Designing a minibinder against a thioesterase domain

How can a small protein grip a site that is part exposed strand edge and part helical wall? The strand offers backbone hydrogen bonds, while the surface beside it mixes nonpolar side chains with charged ones. This is the problem posed by our target, a thioesterase domain-containing protein from Pseudomonadota.

Target sequence: MSYDVSDHPQGGRFVGSEHRFAVRVFFEDTDVAGVVYHANYLRFMERARSDMLRLLEIDQRGTIDAGEGVYAVAELSIRYRRPAKLDDALVVVSRVTQIRGASCHIHQTVRRGDESLSEADVVVAFLTTDGRPKRQPRAWVERFERLL

The starting binder, 63 residues long: MTEDEFLEQLYEIADELGLPLREGRTTDVSARRDDDGWHATYTATDVDDPDVRFTISLSVPND

A model of the two together, with the target as the first chain:
């Protein structure tokens, strides 16, 4: 009998137009009361968005290195409902809701099973290196549009 | 939860997103409480370019 071991980082997956990214709550994510910091939900959501871009074959590192632009959050609406706690198994569910010339609108939910812990609407803008809005590459817009 | 405690959470979220680091901005913060909980809006606008801005809307339920 043999066991296969993978050093490959865990990735998310698409189920239809929904991107799903699993997150385990570690001790570093929690405060002294054993619950996840409100600001740390943004880190879970950001990792999910980064993984979505990878699955869409959007090369963020190459784009930054070429000085062609970077995505950054321009708007955030976030609602907290119930706390996540140490060792919780969470899923970040992300869905593209709108595409604009220089931005992408994404709805994200942090779930524990069928319970919604937090919900957000995020606008990510594509920016020049000096922080001004810049049109997204057309090929990327086409990939996002297929998720609508 | 007090208003000061709620606003502290808002500022922690803004800090996580890197917002306070850019000089030459005006900020507008409003907060309110209703039956569903605490709600706030934080907007940071570049003083030289009003089209360059960032917005947070935050909601946290009552206990």
């Amino acid at each position: 009998m043999s066991y296969d071991v993978s050093d490959h980082p865990q990735g998310g997956r698409f189920v239809g137009s929904e991107h799903r990214f699993a997150v385990r709550v570690f001790f570093e994510d929690t405060d002294v009361a054993g619950v996840v910091y409100h600001a740390n939900y943004l880190r879970f959501m950001e990792r999910a968005r980064s993984d979505m871009l990878r699955l869409l074959e959007i090369d963020q590192r190459g784009t930054i290195d070429a000085g062609e632009g970077v995505y950054a959050v321009a708007e955030l609406s976030i609602r907290y409902r119930r706390p996540a706690k140490l060792d919780d198994a969470l899923v970040v569910v992300s869905r593209v809701t709108q595409i604009r010339g220089a931005s992408c609108h994404i709805h994200q939910t942090v779930r524990r099973g069928d319970e919604s812990l937090s919900e957000a609407d995020v606008v990510v803008a594509f920016l020049t290196t000096d922080g001004r809005p810049k049109r997204q590459p057309r090929a990327w817009v086409e990939r996002f549009e297929r998720l609508l | 939860m007090t208003e000061d405690e709620f606003l502290e959470q808002l500022y922690e979220i803004a800090d996580e997103l890197g917002l306070p680091l850019r000089e030459g901005r005006t900020t507008d913060v409003s907060a309110r409480r209703d039956d569903d909980g605490w709600h706030a809006t934080y907007t940071a606008t570049d003083v030289d370019d009003p089209d360059v801005r960032f917005t947070i809307s935050l909601s946290v339920p009552n206990d």

The binder's third strand pairs with the target's edge: binder T55, S57 and S59 make backbone hydrogen bonds with target A74, L76, I78 and Y80. The binder's first helix lies against target H38, A39, L42 and R43. All structures and outcomes here are a model's predictions, not measurements. Each candidate is built from the best design so far and compared with it, and edited residues are always the binder's.

Candidate 1. Q: Helix residue I13 rests against target A39, L42 and Y80, and S57 pairs with target L76 and I78. What do I13W and S57A do? A: Predicted binding is far weaker, and no reliable pose emerges. Tryptophan may be too large for isoleucine's space, although alanine, a poor strand former, could contribute.

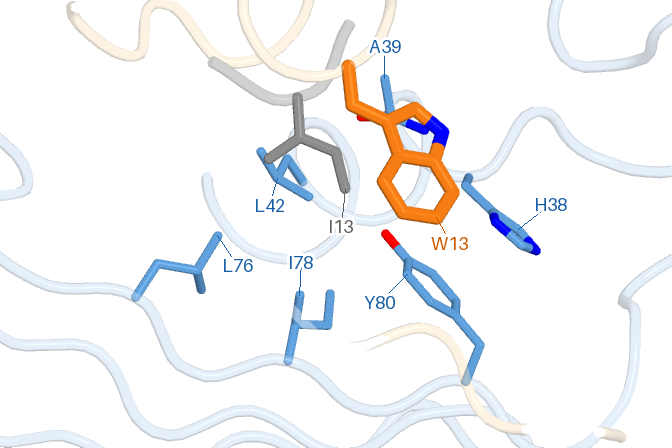
I13W, overlaid on the earlier pose near target A39, L42 and Y80, with the old side chain gray, the new one orange and target residues blue. Here and below, any dashes link polar atoms that lie close in one sampled model; the text follows the consensus of the predictions, so the two can differ.

Candidate 2. Q: Helix residue Q9 hydrogen-bonds to target H38, and strand residue L58 leans on target Y80. What follows from Q9E with L58V? A: This is a poorer predicted binder, with an uncertain placement. The shorter valine may reach Y80 less well, but the edits are not separated.

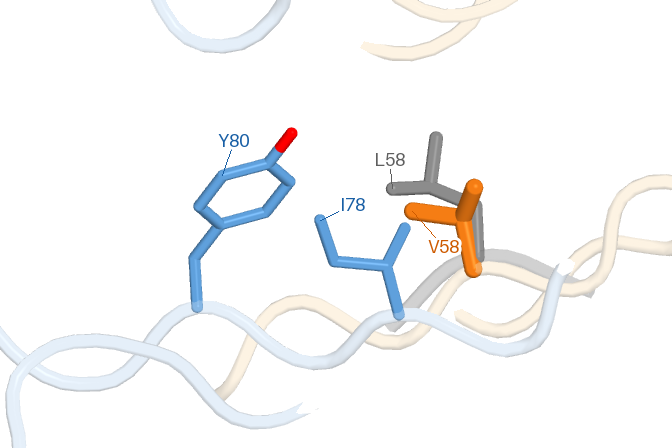
L58V, overlaid on the earlier pose beside target I78 and Y80.

Candidate 3. Q: Loop residue L19 has no lasting target contact, while strand residue F54 covers target V73 and A74. How about L19F with F54H? A: The design is predicted to bind much more tightly, and both edits carry forward. F19 now covers V73 and A74, which H54 only grazes. The loop may present an aromatic ring to this nonpolar patch better than the strand does, though neither edit is tested alone.

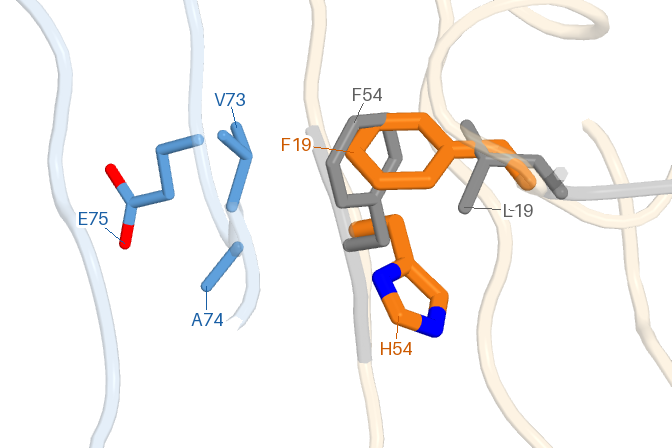
F54H and L19F beside target V73, A74 and E75.

Candidate 4. Q: On the helix, E12 just brushes target A39, and L17 nestles among target L42, V73 and L76. What comes of E12N with L17F? A: The pair is predicted to destabilize the complex greatly. No dependable pose shows why, but a rigid ring may crowd leucine's niche.

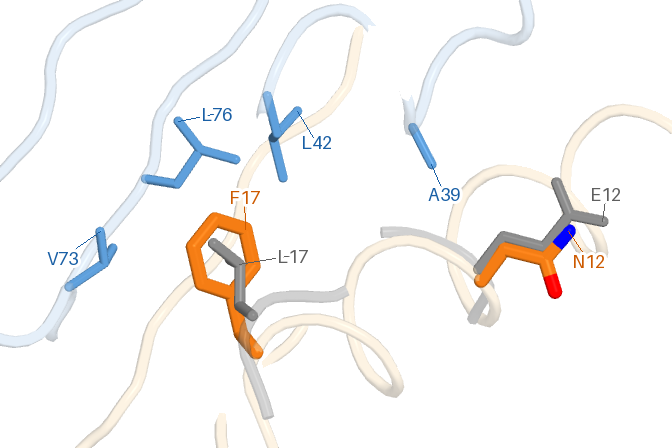
L17F and E12N, overlaid on the earlier pose near target A39, L42, V73 and L76.

Candidate 5. Q: L58 touches target Y80, while S59 pairs with the target strand and contacts its R79. What about L58I with S59T? A: Predicted binding is much weaker, and the binder cannot be placed with confidence. Both new residues branch at the beta carbon, which usually suits strands, so the cause is unclear.

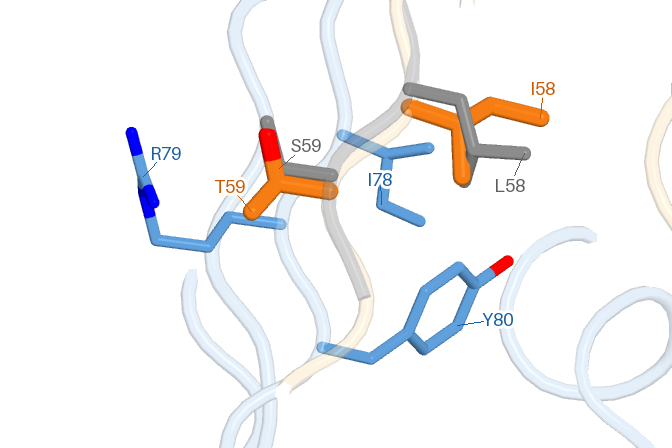
S59T and L58I beside target I78, R79 and Y80.

Candidate 6. Q: S57 lies against target S77, and L58 against target Y80. How do S57Y and L58Y fare? A: The candidate is predicted to bind more weakly. Y57 keeps the old contacts and Y58 adds target H38. However, binder Q9 loses its hydrogen bond to H38, V60 its contact with H38, and S59 its contact with target R79. The large rings plausibly displace their neighbors.

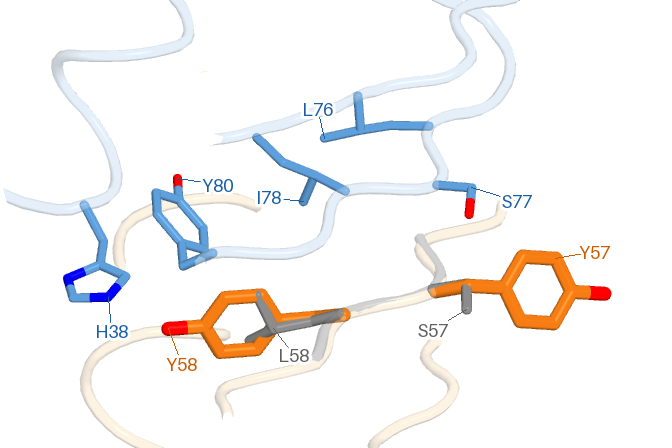
S57Y and L58Y with target H38, S77 and Y80.

Candidate 7. Q: Helix residue E16 touches target L42 and forms a salt bridge with target R43, while strand residue R53 grazes target A74. What do E16H and R53L bring? A: They give a far poorer predicted binder, without a trustworthy pose. Losing the negative charge opposite R43 is a likely contributor.

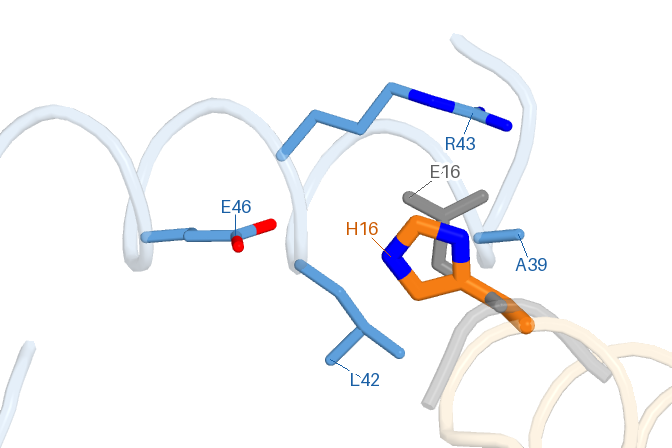
E16H near target A39, L42, R43 and E46.

Candidate 8. Q: Along the strand, S57 contacts target S77 and V60 contacts target H38. What happens with S57T and V60I? A: Together they are predicted to stabilize the complex, and both are kept. Their partners and the backbone pairing are unchanged. Threonine may favor the strand shape, and isoleucine may fill more space beside H38, but the credit cannot be divided.

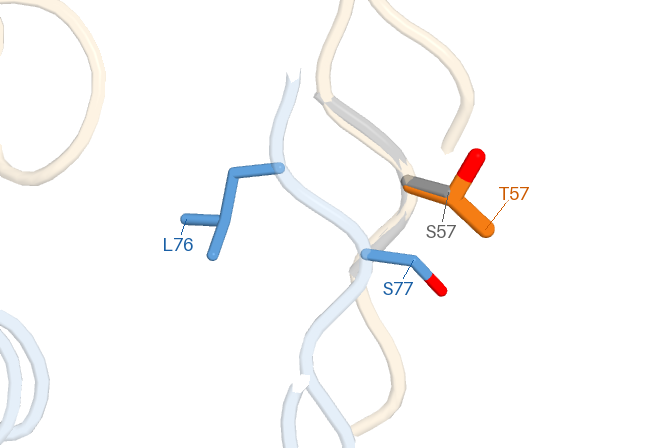
S57T beside target L76 and S77.

Candidate 9. Q: E12 skims target A39, and I13 sits against target A39 and Y80. What is the effect of E12R with I13H? A: Predicted binding is far weaker, and the pose is unresolved. A polar imidazole probably suits this largely nonpolar spot badly, though the charge reversal may also count.

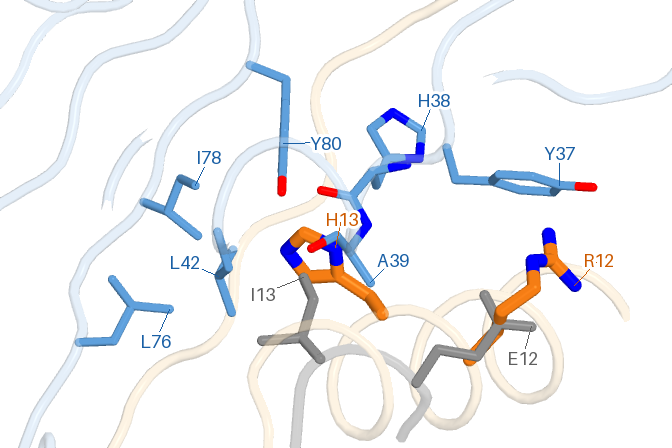
I13H and E12R, overlaid on the earlier pose near target A39, L42 and Y80.

Candidate 10. Q: Q9 hydrogen-bonds to target H38, and S59 lies beside target R79. Do Q9E and S59E change anything? A: Predicted binding is about the same, and neither edit is kept. E9 retains the hydrogen bond and presses against H38, while E59 adds a salt bridge to R79. That ion pair may only repay the cost of shedding water.

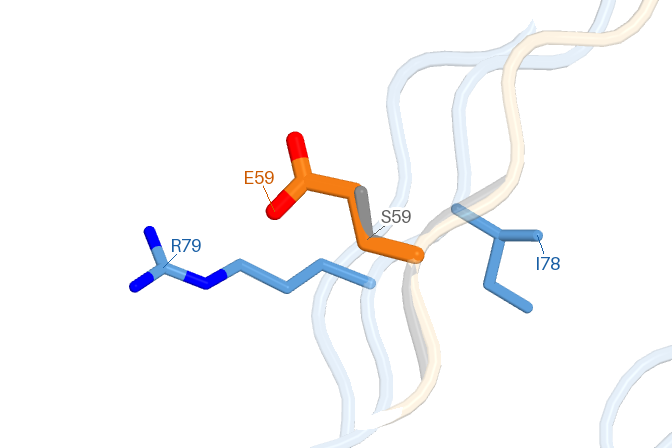
S59E beside target I78 and R79.

Candidate 11. Q: L17 contacts target L42, V73 and L76, and I60 contacts target H38. Where do L17R and I60V lead? A: The design is predicted to bind much more weakly and has no credible pose. Earlier designs dock with valine at 60, so suspicion falls mainly on placing arginine's charge among hydrocarbons.

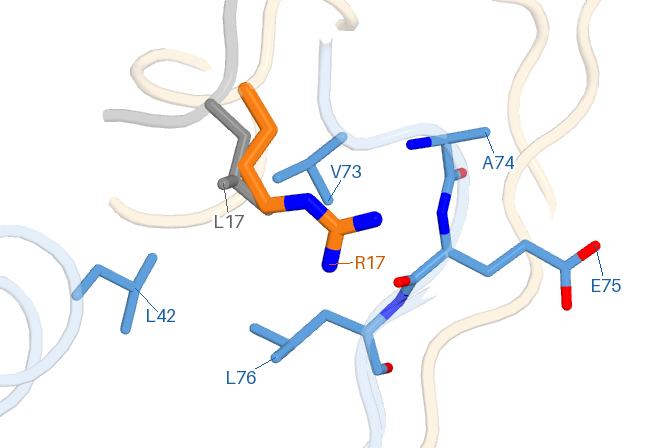
L17R, overlaid on the earlier pose near target L42, V73 and L76.

Candidate 12. Q: With L17 in that same cluster and R53 scarcely reaching target A74, what do L17M and R53I do? A: They are predicted to destabilize the complex substantially. M17 still meets target L42, V73 and L76, and I53 still grazes A74, so the contacts do not explain the loss. Flexible methionine may fit less snugly.

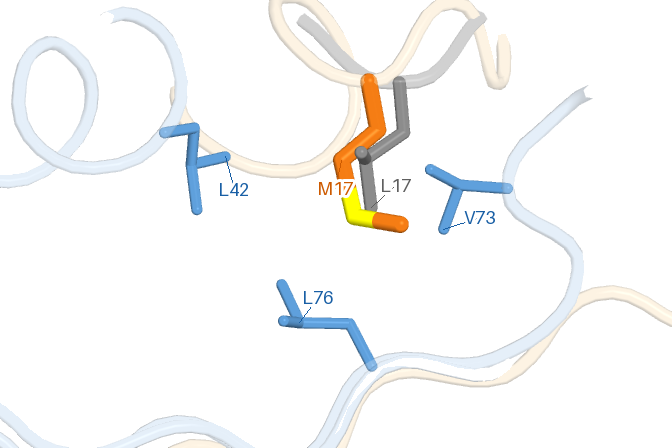
L17M among target L42, V73 and L76.

Candidate 13. Q: Q9 bonds to target H38, and I13 meets target A39 and Y80. How does Q9E fare alongside I13H? A: This is a much poorer predicted binder, with no firm placement. Q9E is tolerated in candidate 10, whereas I13H also appears in candidate 9, which points toward the histidine.

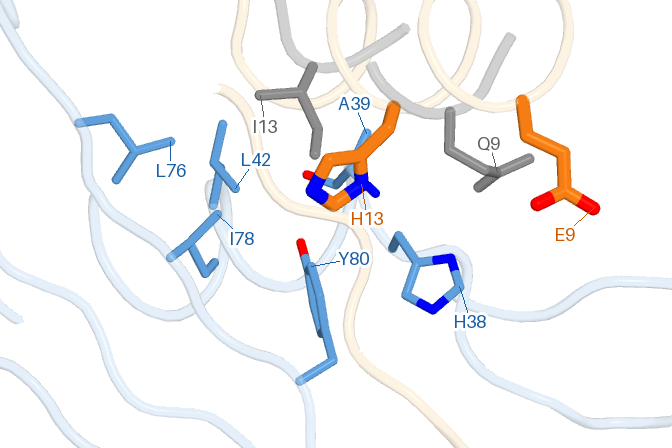
I13H and Q9E, overlaid on the earlier pose near target H38, A39 and Y80.

Candidate 14. Q: E16 pairs with target R43 but also lies near the like-charged target E46, and F19 covers target V73 and A74. What about E16R with F19G? A: Predicted binding is far weaker. The binder adopts a different pose, in which neither new residue keeps hold of the target. Arginine may be repelled by R43, and glycine has no side chain to cover the patch.

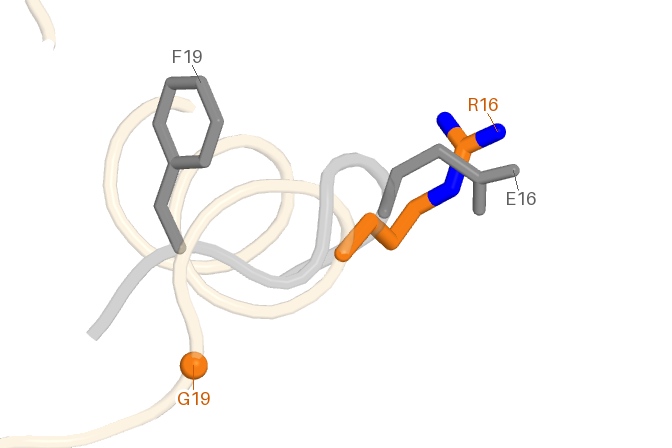
E16R and F19G, with the old binder overlaid on the new pose and no target residue near enough to draw.

Candidate 15. Q: F19 lies over target V73 and A74, and loop residue D49 forms a salt bridge with target R132. What results from F19I and D49R? A: The candidate is predicted to bind far more weakly. I19 makes no persistent contact, and R49 trades the salt bridge for a hydrogen bond to the backbone of target D130. Either the uncovered patch or the reversed charge could be responsible.

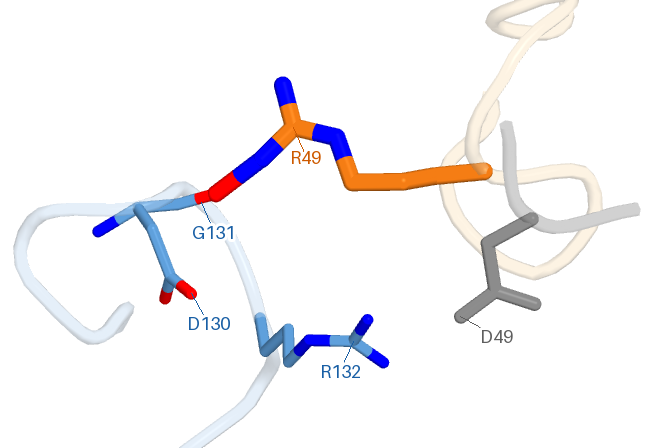
D49R near target D130, G131 and R132.

Candidate 16. Q: E12 hardly meets target A39, and D49 pairs with target R132. What do E12M and D49P do? A: Predicted binding is essentially unchanged, and the best design so far stands. M12 stays peripheral, P49 rests on target G131 and R132, and binder D51 gains contact with target P133. The salt bridge appears replaceable, perhaps because the new packing compensates.

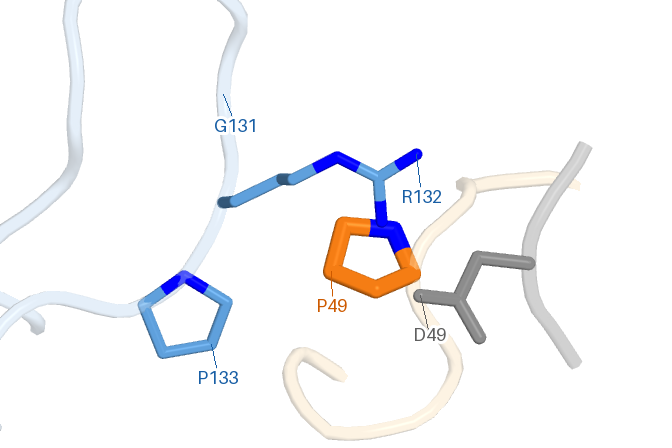
D49P near target G131, R132 and P133.

Candidate 17. Q: E12 brushes target A39, while E16 engages target L42 and R43. What follows from E12P with E16D? A: The result is a far poorer predicted binder whose position is uncertain. Proline may disrupt the helix, and aspartate, despite keeping the charge, may be too short to pair well with R43.

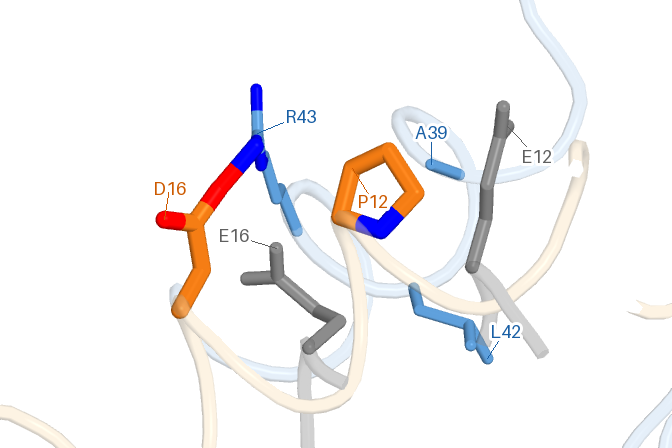
E16D and E12P near target A39, L42 and R43.

Candidate 18. Q: E12 lies at the edge of target A39, and L17 among target L42, V73 and L76. How about E12P with L17K? A: These edits are predicted to destabilize the complex severely, leaving no reliable pose. A helix-breaking proline and a charge in a nonpolar niche are each plausible causes.

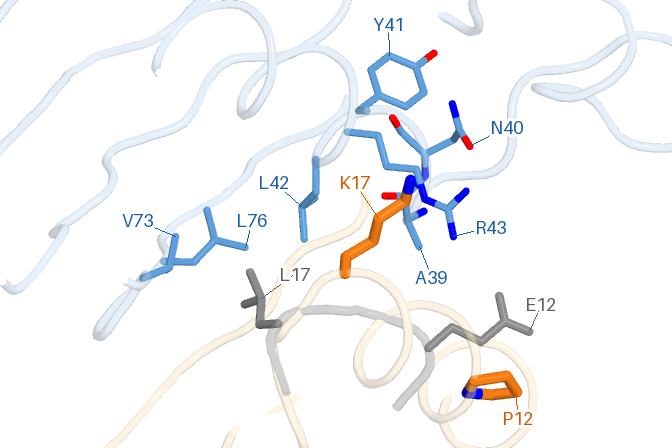
L17K and E12P, overlaid on the earlier pose near target A39, L42, V73 and L76.

Candidate 19. Q: L58 touches target Y80, and P61, further along the strand, touches target Y80 and R81. What do L58I and P61A yield? A: Predicted binding is much weaker. I58 adds target I78, A61 makes a backbone hydrogen bond with Y80, and binder Q9 and I56 gain packing against target H38 and L76, respectively. Yet binder F19 leaves target V73 and A74, a loss that may outweigh those gains.

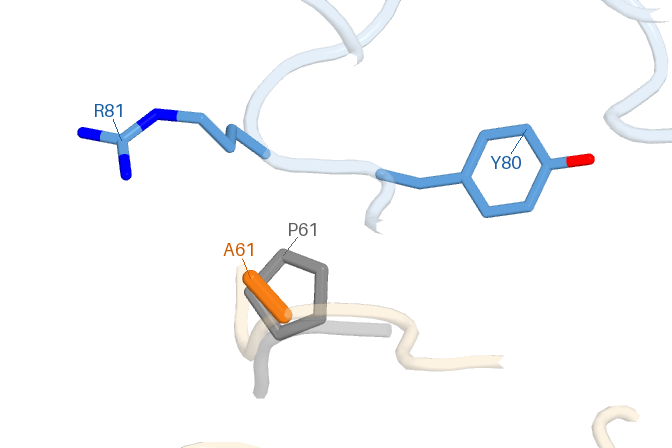
P61A beside target Y80 and R81.

The best design overall is candidate 8, which carries L19F, F54H, S57T and V60I. It is predicted to bind far more tightly than the start, and its interface is modelled with confidence.

Final sequence: MTEDEFLEQLYEIADELGFPLREGRTTDVSARRDDDGWHATYTATDVDDPDVRHTITLSIPND

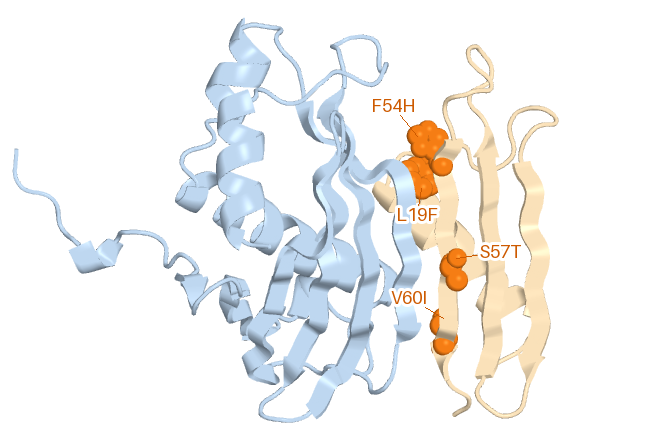
The final complex, with the target pale blue, the binder pale orange and the side chains that differ from the start as orange spheres.

What, then, does this target want? The predictions favor a binder strand whose positions 55, 57 and 59 pair with the target backbone from A74 to Y80. They favor threonine at 57 together with isoleucine at 60, which faces target H38, and they favor keeping L58 and P61 against target Y80. On the binder's helix, they prefer isoleucine at 13, leucine at 17 for target L42, V73 and L76, and glutamate at 16 opposite target R43, while position 9 supplies a hydrogen bond to H38. In the loop, they favor phenylalanine at 19 over target V73 and A74, accompanied by histidine at strand position 54.

Because the edits come in pairs, these individual preferences are inferences. The predictions argue against bulky or polar replacements at binder positions 13 and 17, proline in the helix, paired tyrosines at 57 and 58, and changes that take the ring at 19 off its patch. Salt bridges to target R79 and R132 appear optional, and extra contacts alone do not ensure stronger predicted binding.